# Reading a minibinder's interface with a HIT family protein

A tyrosine sits in a loop of the target, a HIT family protein from Paenibacillaceae, with a phenylalanine and several acidic side chains nearby. It offers a binder both a ring to lean against and a hydroxyl for hydrogen bonding.

Target sequence: MNPNNCFYCTEEYKDYMKEVAILAHSRVYLNNEQEYPGRCYVVLDIHKTELFQLDDEKLAGYMKDVAKVAQAIQHVFSPDKINYAVYGDIDSHIHFHLVPKTRAGKMWGWPFELTGEEGKKKFLTEEQYQSIIDKLKAHL

Starting minibinder, 84 residues: SLEKVIKAILEIKKKLRKLLKYVPSKEAVKQLKEFIKQPPSTDKLRPVRSILFEQKKAYLKKNPGDEEVKEMYYQTGSIIHDMN

Here is the predicted structure of the unmutated complex.
């Protein structure tokens, strides 16, 4: 995919997620939709589309960033488990979904799935988003 | 699952039909109509989302404060975002 029309390299992502932090090898975003409270993206800071395109130092550094964000989510939300996923079929710029789950919550024991049904999405107030961002940043 | 992907694409098409009158570019309208007419497929989702992003910007530049249409664009694009 060309960086000129990449969701993450352009301003397109700003419609769907809020900026949290810039780490050594990544940019961290909080998803606007919060059916899984604390759901974040850890987006590689350069436009690469497959993990094998990263040299060892970049790959290891990126995975350390992912772990730091997961730990921040653990501190703020106390999930029972965090799911980690990389897809890229539509937006190939390398990014991790970090999806916090609880035993009594949505899709426990199964992969998280699309929630495209209107009216089922959970959105917060701007004050709530900012509070979450501030708390996550304090642990990053 | 394939069933959920097809359902999501059909929902995108439903929302696009309502959104067409708020799409400023005639060429963009033509491209979106073509997507609506084709069988459900994921290979055009990225181009469609890109069109929506640019057309939303163009529409709101001429119609600042139209929160209803802004939300319509968001709801359509977010389905594509959720599929990624």
């Amino acid at each position: 995919m060309n960086p000129n029309n990449c969701f993450y390299c352009t301003e397109e992502y700003k419609d769907y997620m809020k900026e949290v932090a810039i780490l050594a090898h990544s940019r961290v975003y909080l998803n606007n939709e919060q059916e899984y409270p604390g759901r974040c993206y850890v987006v590689l800071d350069i436009h690469k589309t497959e993990l094998f395109q990263l040299d060892d130092e970049k790959l290891a550094g990126y995975m350390k960033d992912v772990a730091k964000v997961a730990q921040a989510i653990q501190h703020v939300f106390s999930p029972d488990k965090i799911n980690y996923a990389v897809y890229g079929d539509i937006d190939s710029h390398i990014h991790f979904h970090l999806v916090p789950k609880t035993r009594a919550g949505k899709m426990w024991g199964w992969p998280f799935e699309l929630t495209g049904e209107e009216g089922k999405k959970k959105f917060l107030t701007e004050e709530q988003y900012q509070s979450i961002i501030d708390k996550l940043k304090a642990h990053l | 699952s394939l069933e959920k992907v097809i359902k999501a694409i059909l929902e995108i098409k439903k929302k696009l039909r309502k959104l067409l009158k708020y799409v400023p570019s005639k060429e963009a309208v033509k491209q979106l109509k073509e997507f609506i007419k084709q069988p459900p497929s994921t290979d055009k989702l990225r181009p469609v989302r890109s069109i929506l992003f640019e057309q939303k910007k163009a529409y709101l530049k001429k119609n600042p404060g139209d929160e209803e249409v802004k939300e319509m664009y968001y709801q359509t694009g977010s389905i594509i975002h959720d599929m990624n």

That tyrosine, Y16, initially meets Y74, S78 and H81 on binder helix 4, while helix 3 faces the target's F7, E11, E12 and D15. Each mutant is built on the best design so far, called the baseline, and compared with it. All structures and effects here come from computation, with nothing measured in a lab.

## Helix 3 and the acidic loop

The first mutant, F53L, replaces a binder ring that rests against target E11 and E12. The change is expected to reduce affinity. The mutant cannot be placed reliably on the target, but a plausible reason is that leucine covers the glutamates' carbon stems less well than a flat ring.

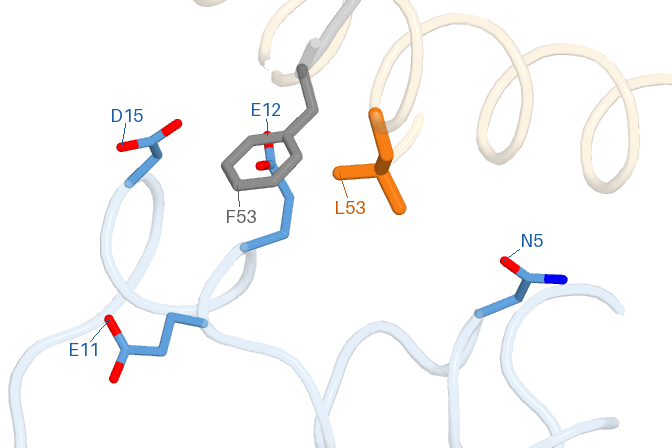
F53L is shown near target N5, E11, E12 and D15, with the old side chain gray, the new one orange and target residues blue. Here and below, any dashes link polar atoms that lie close in one sampled model; the text counts only contacts that most of the models share.

L45F enlarges a binder leucine that only grazes target I90. It is predicted to be harmful, so the starting design remains the baseline. The binding geometry becomes uncertain, and the ring may simply be too bulky here.

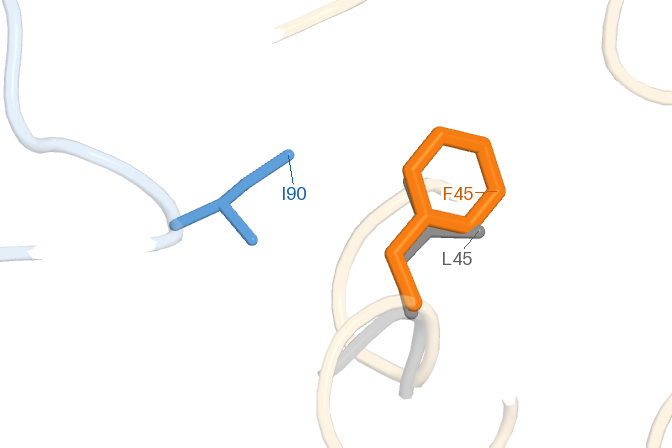
L45F is shown beside target I90.

S50R lengthens a binder serine that scarcely reaches target E12. This is expected to enhance affinity, and the mutant becomes the baseline. The arginine forms a salt bridge with E12 and lies against target T10, hydrogen bonding to it. Its reach and charge probably outweigh the loss of packing between binder R49 and E12.

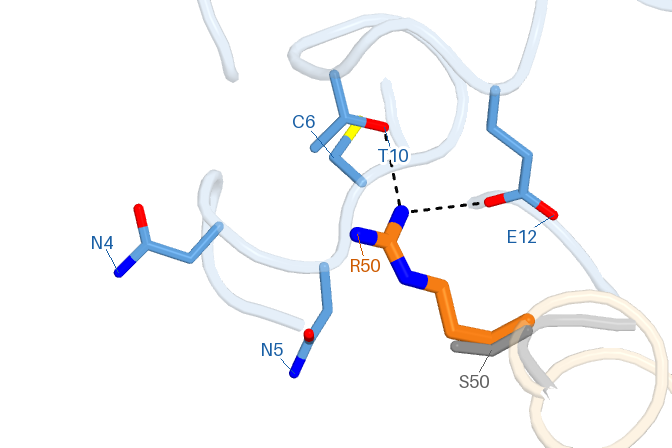
S50R is shown with target N4, N5, C6, T10 and E12.

## The binder's C-terminus

M83F+N84F changes the last two residues. Binder M83 brushes target I90, while N84 contacts I90 and D91, hydrogen bonding to D91 and, through its backbone, to target H97. The pair is predicted to be helpful and is carried forward. F83 lightly touches target G116, and F84 settles against target Y87. Burying aromatic surface may repay the lost hydrogen bonds, though neither mutation can be credited alone.

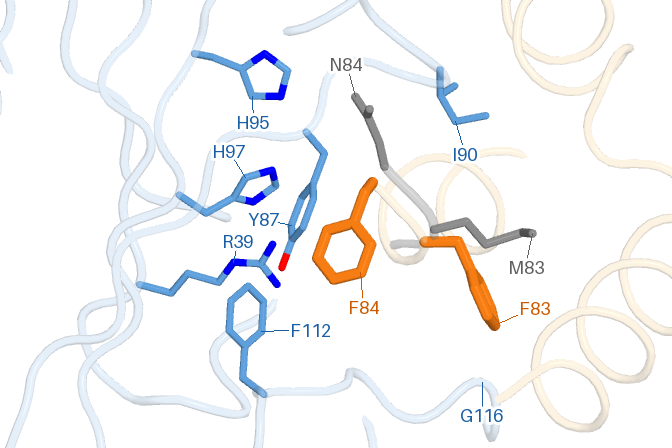
M83F+N84F is shown among target residues including Y87, I90, H97 and G116.

## Helix 3 and a position on helix 1

F53N puts a small polar amide where the binder's ring meets target E11 and E12. Affinity is expected to fall sharply. No dependable arrangement of the complex emerges, and, as with leucine, the missing ring is the likely cause.

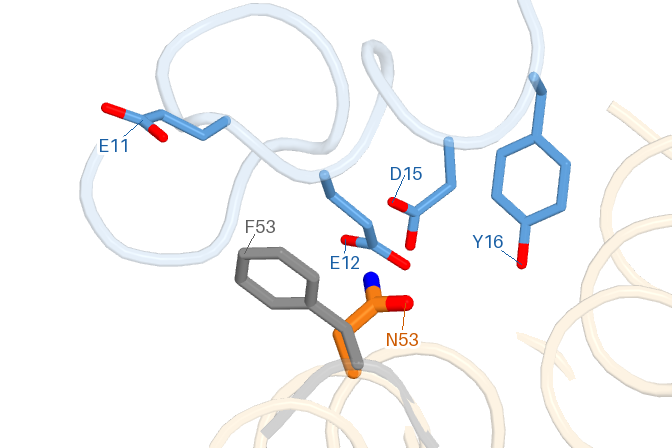
F53N is laid onto the baseline's pose near target E11, E12, D15 and Y16.

On binder helix 1, L20I alters a residue with no consistent target contact. The swap is predicted to be harmless but brings no clear gain, so L20 stays. Isoleucine makes no steady contact either, and a new touch between binder D82 and target E33 seems to matter little.

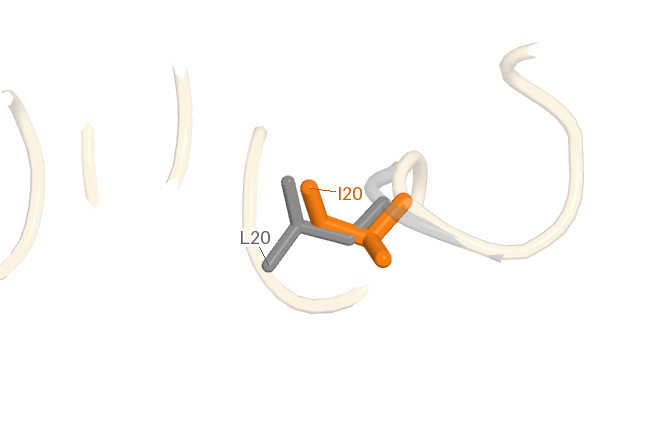
L20I is shown with no target residue close enough to draw.

K56Y replaces the binder lysine that forms a salt bridge with target D15. It is predicted to be very harmful. The model cannot settle on a binding mode, plausibly because a neutral ring cannot supply the charge that pairs with the aspartate.

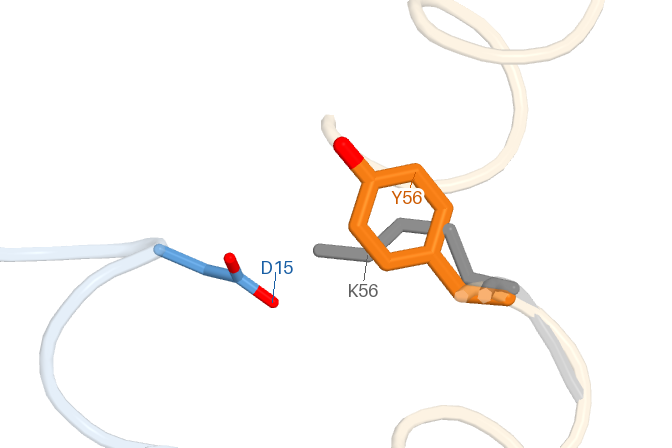
K56Y is laid onto the baseline's pose beside target D15.

R49A trims a binder arginine that leans on target F7 and forms salt bridges with E12 and D91. Reduced affinity is expected, and the baseline stands. Alanine hardly reaches E12, while binder S78 loses its packing against target Y16 and binder H81 its hydrogen bond to target N31. Binder R46 leaves target I90 for F7 and E12, which may partly compensate.

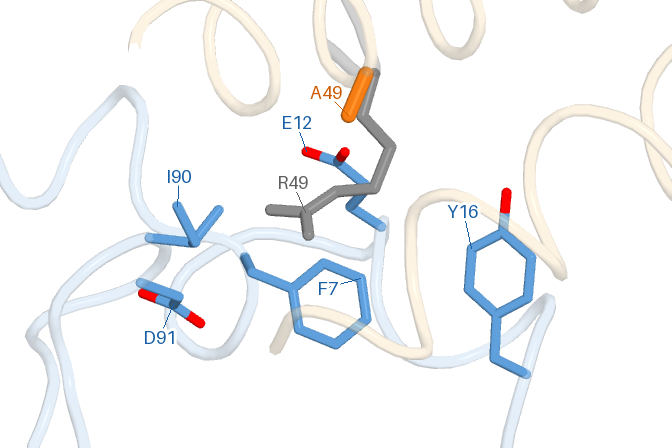
R49A is shown with target F7, E12, Y16, I90 and D91.

## The middle of helix 4

In G77I+I79D, the binder's glycine is just within reach of target Y16, and its isoleucine of target K121. Together the mutations are expected to reduce affinity greatly, leaving no trustworthy model of the complex. The new isoleucine might crowd Y16, or the aspartate might unsettle the binder's fold, and this mutant cannot separate the two.

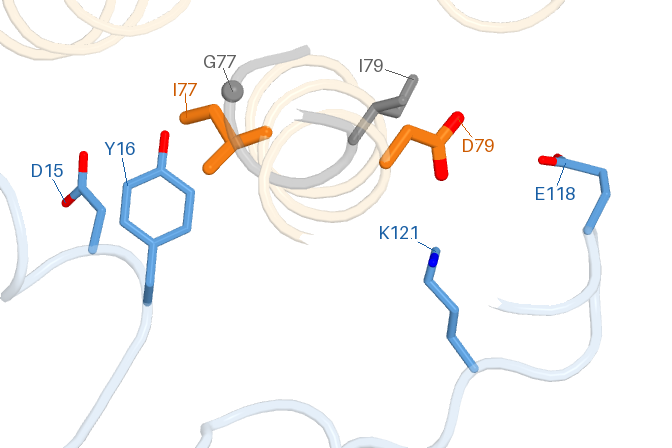
G77I+I79D is shown near target D15, Y16, E118 and K121.

## The contact face of helix 3

R46L replaces a binder arginine that lies against target M1 and I90 and hydrogen bonds to the backbone of target N5. The prediction is that this is strongly harmful. The binder's placement becomes unclear, perhaps because leucine offers hydrocarbon surface without a polar tip to anchor it.

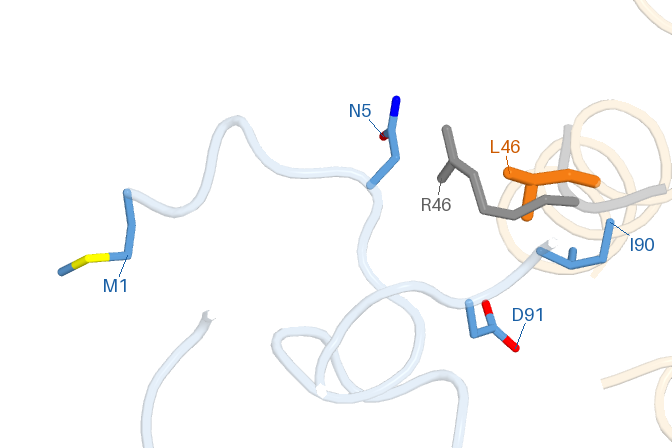
R46L is shown with target M1, N5, I90 and D91.

F53L is now made on the baseline carrying S50R+M83F+N84F, where the ring still covers target E11 and E12. Here it is expected to reduce affinity severely. Again no reliable complex forms in the model, suggesting that the changes elsewhere do not make the ring dispensable.

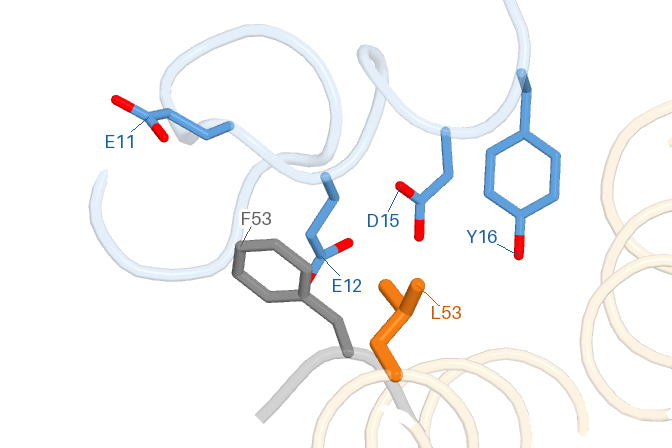
F53L is shown near target E11, E12, D15 and Y16.

R46M puts a flexible, uncharged chain in place of the binder arginine that reaches target M1, N5 and I90. It is predicted to be highly harmful, so R46 stays. Methionine keeps only the M1 contact, which implies that length cannot substitute for arginine's charged, hydrogen-bonding end.

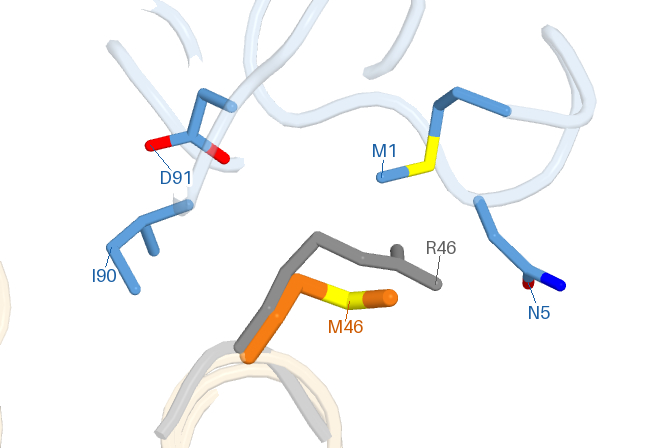
R46M is shown with target M1, N5, I90 and D91.

R49H brings a compact polar ring to the binder position that contacts target F7 and pairs with E12 and D91. The mutation is expected to enhance affinity and joins the baseline. Histidine nestles among target F7, E12 and Y16, hydrogen bonding to E12 and Y16. Binder R46 gains contact with F7 and a salt bridge to E12, and binder K4 pairs with target E117, although binder R50, Y74 and S78 lose some packing. Since R46 makes the same gains with alanine at 49, histidine's own fit probably explains the benefit.

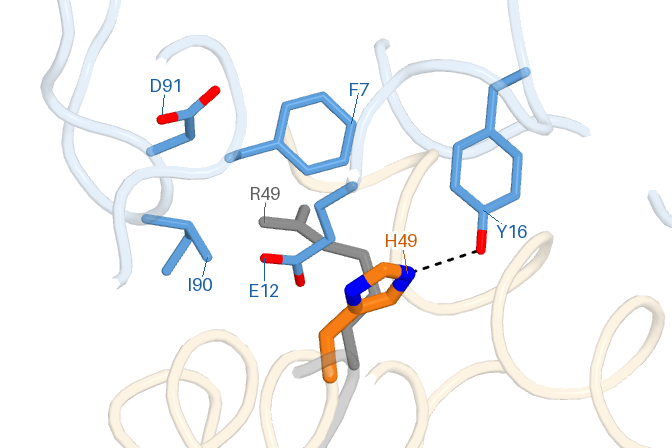
R49H is shown with target F7, E12, Y16, I90 and D91.

H49N exchanges that ring, seated against target F7, E12 and Y16, for an amide. A large reduction in affinity is expected. Asparagine only skims those residues, and hydrogen bonds disappear between binder R50 and target T10 and between the binder's G77 backbone and Y16. Polarity apparently needs to come with enough bulk to fill the space.

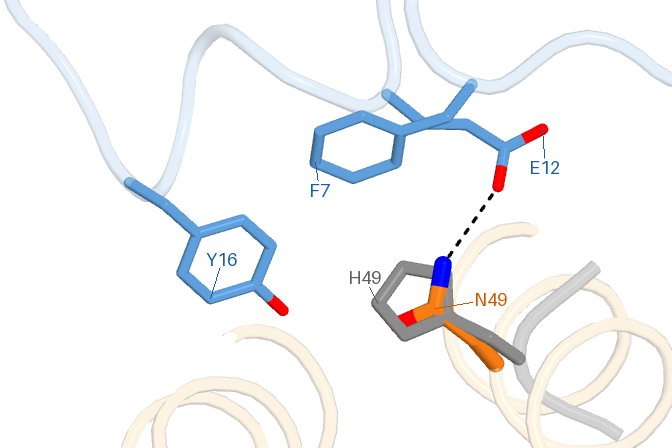
H49N is shown with target F7, E12 and Y16.

## The surface around target F7 and the nearby glutamates

F84V shrinks the binder's terminal ring, which in the current baseline lies against target F7, I90 and D91, its backbone hydrogen bonded to target H95. This is predicted to be very harmful. Valine keeps the backbone bond and touches target F7 and Y8, but loses I90 and D91, so the larger side chain seems necessary to span this surface.

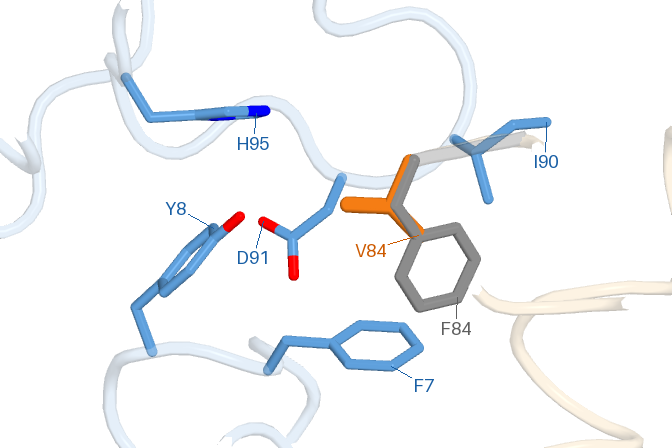
F84V is shown with target F7, Y8, I90, D91 and H95.

R46E reverses the charge of a binder residue that now contacts target F7, I90 and the N5 backbone and forms a salt bridge with E12. The reversal is expected to reduce affinity steeply. No convincing docked structure results, and repulsion from target E12 and nearby aspartates is a likely contributor.

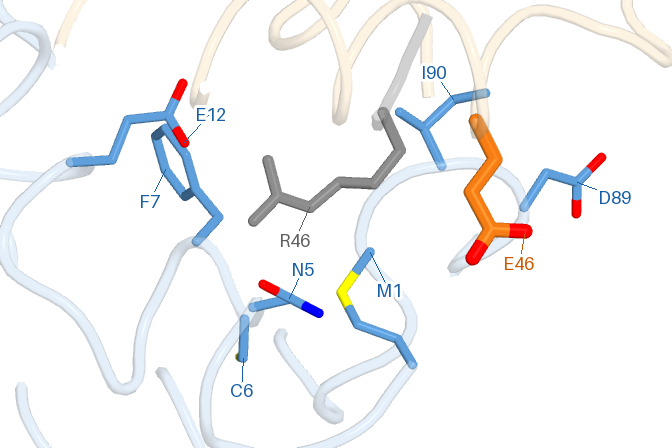
R46E is shown among target residues including N5, F7, E12, D89 and I90.

F53Y adds a hydroxyl to the binder ring resting on target E11 and E12. It is predicted to be harmless, with about the same affinity, and the baseline keeps F53. Tyrosine preserves those contacts, supporting the idea that the ring is what counts.

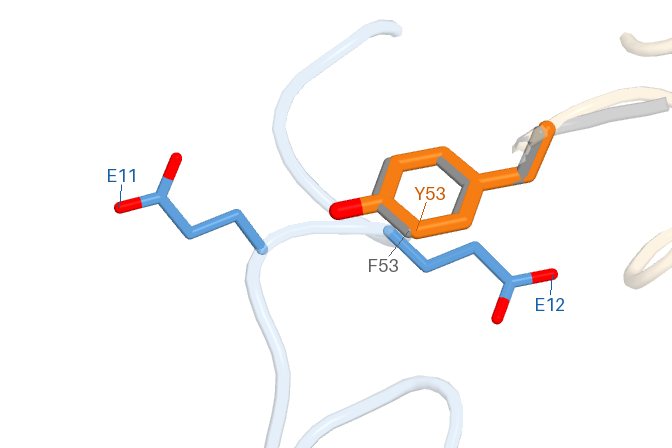
F53Y is shown beside target E11 and E12.

## The interface as a whole

The best design carries R49H+S50R+M83F+N84F. Its interface is modelled with confidence, and its predicted affinity is far better than that of the starting design.

Final sequence: SLEKVIKAILEIKKKLRKLLKYVPSKEAVKQLKEFIKQPPSTDKLRPVHRILFEQKKAYLKKNPGDEEVKEMYYQTGSIIHDFF

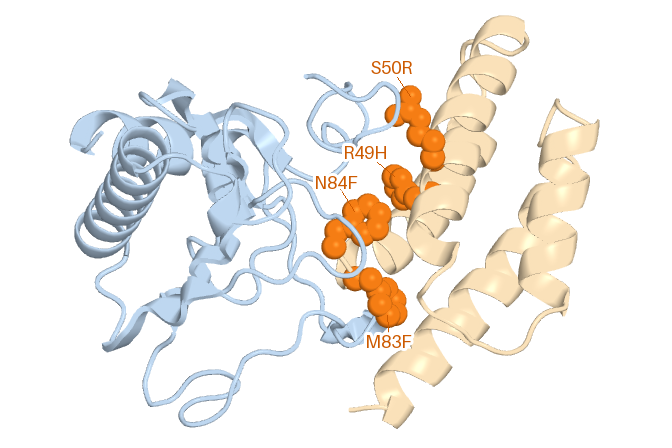
The final complex is shown with the target pale blue, the binder pale orange and side chains that differ from the start as orange spheres.

The predictions favor a binder helix 3 that mixes positive charge with rings. Arginines at 46 and 50 pair with target E12, and lysine at 56 with target D15. Histidine at 49 fits among target F7, E12 and Y16, while phenylalanine or tyrosine at 53 covers the glutamates.

On helix 4, binder Y74, G77 and H81 surround target Y16, and just beyond the helix the predictions favor phenylalanine at 84 across target F7, I90 and D91. Binder F83 touches target T115, but its separate value is untested, as is that of the salt bridges from binder K4, K15 and D82.

The predictions argue against removing the positive charge at binder positions 46 or 56, losing the ring at 53, shrinking H49 or F84, placing phenylalanine at 45, and combining isoleucine at 77 with aspartate at 79.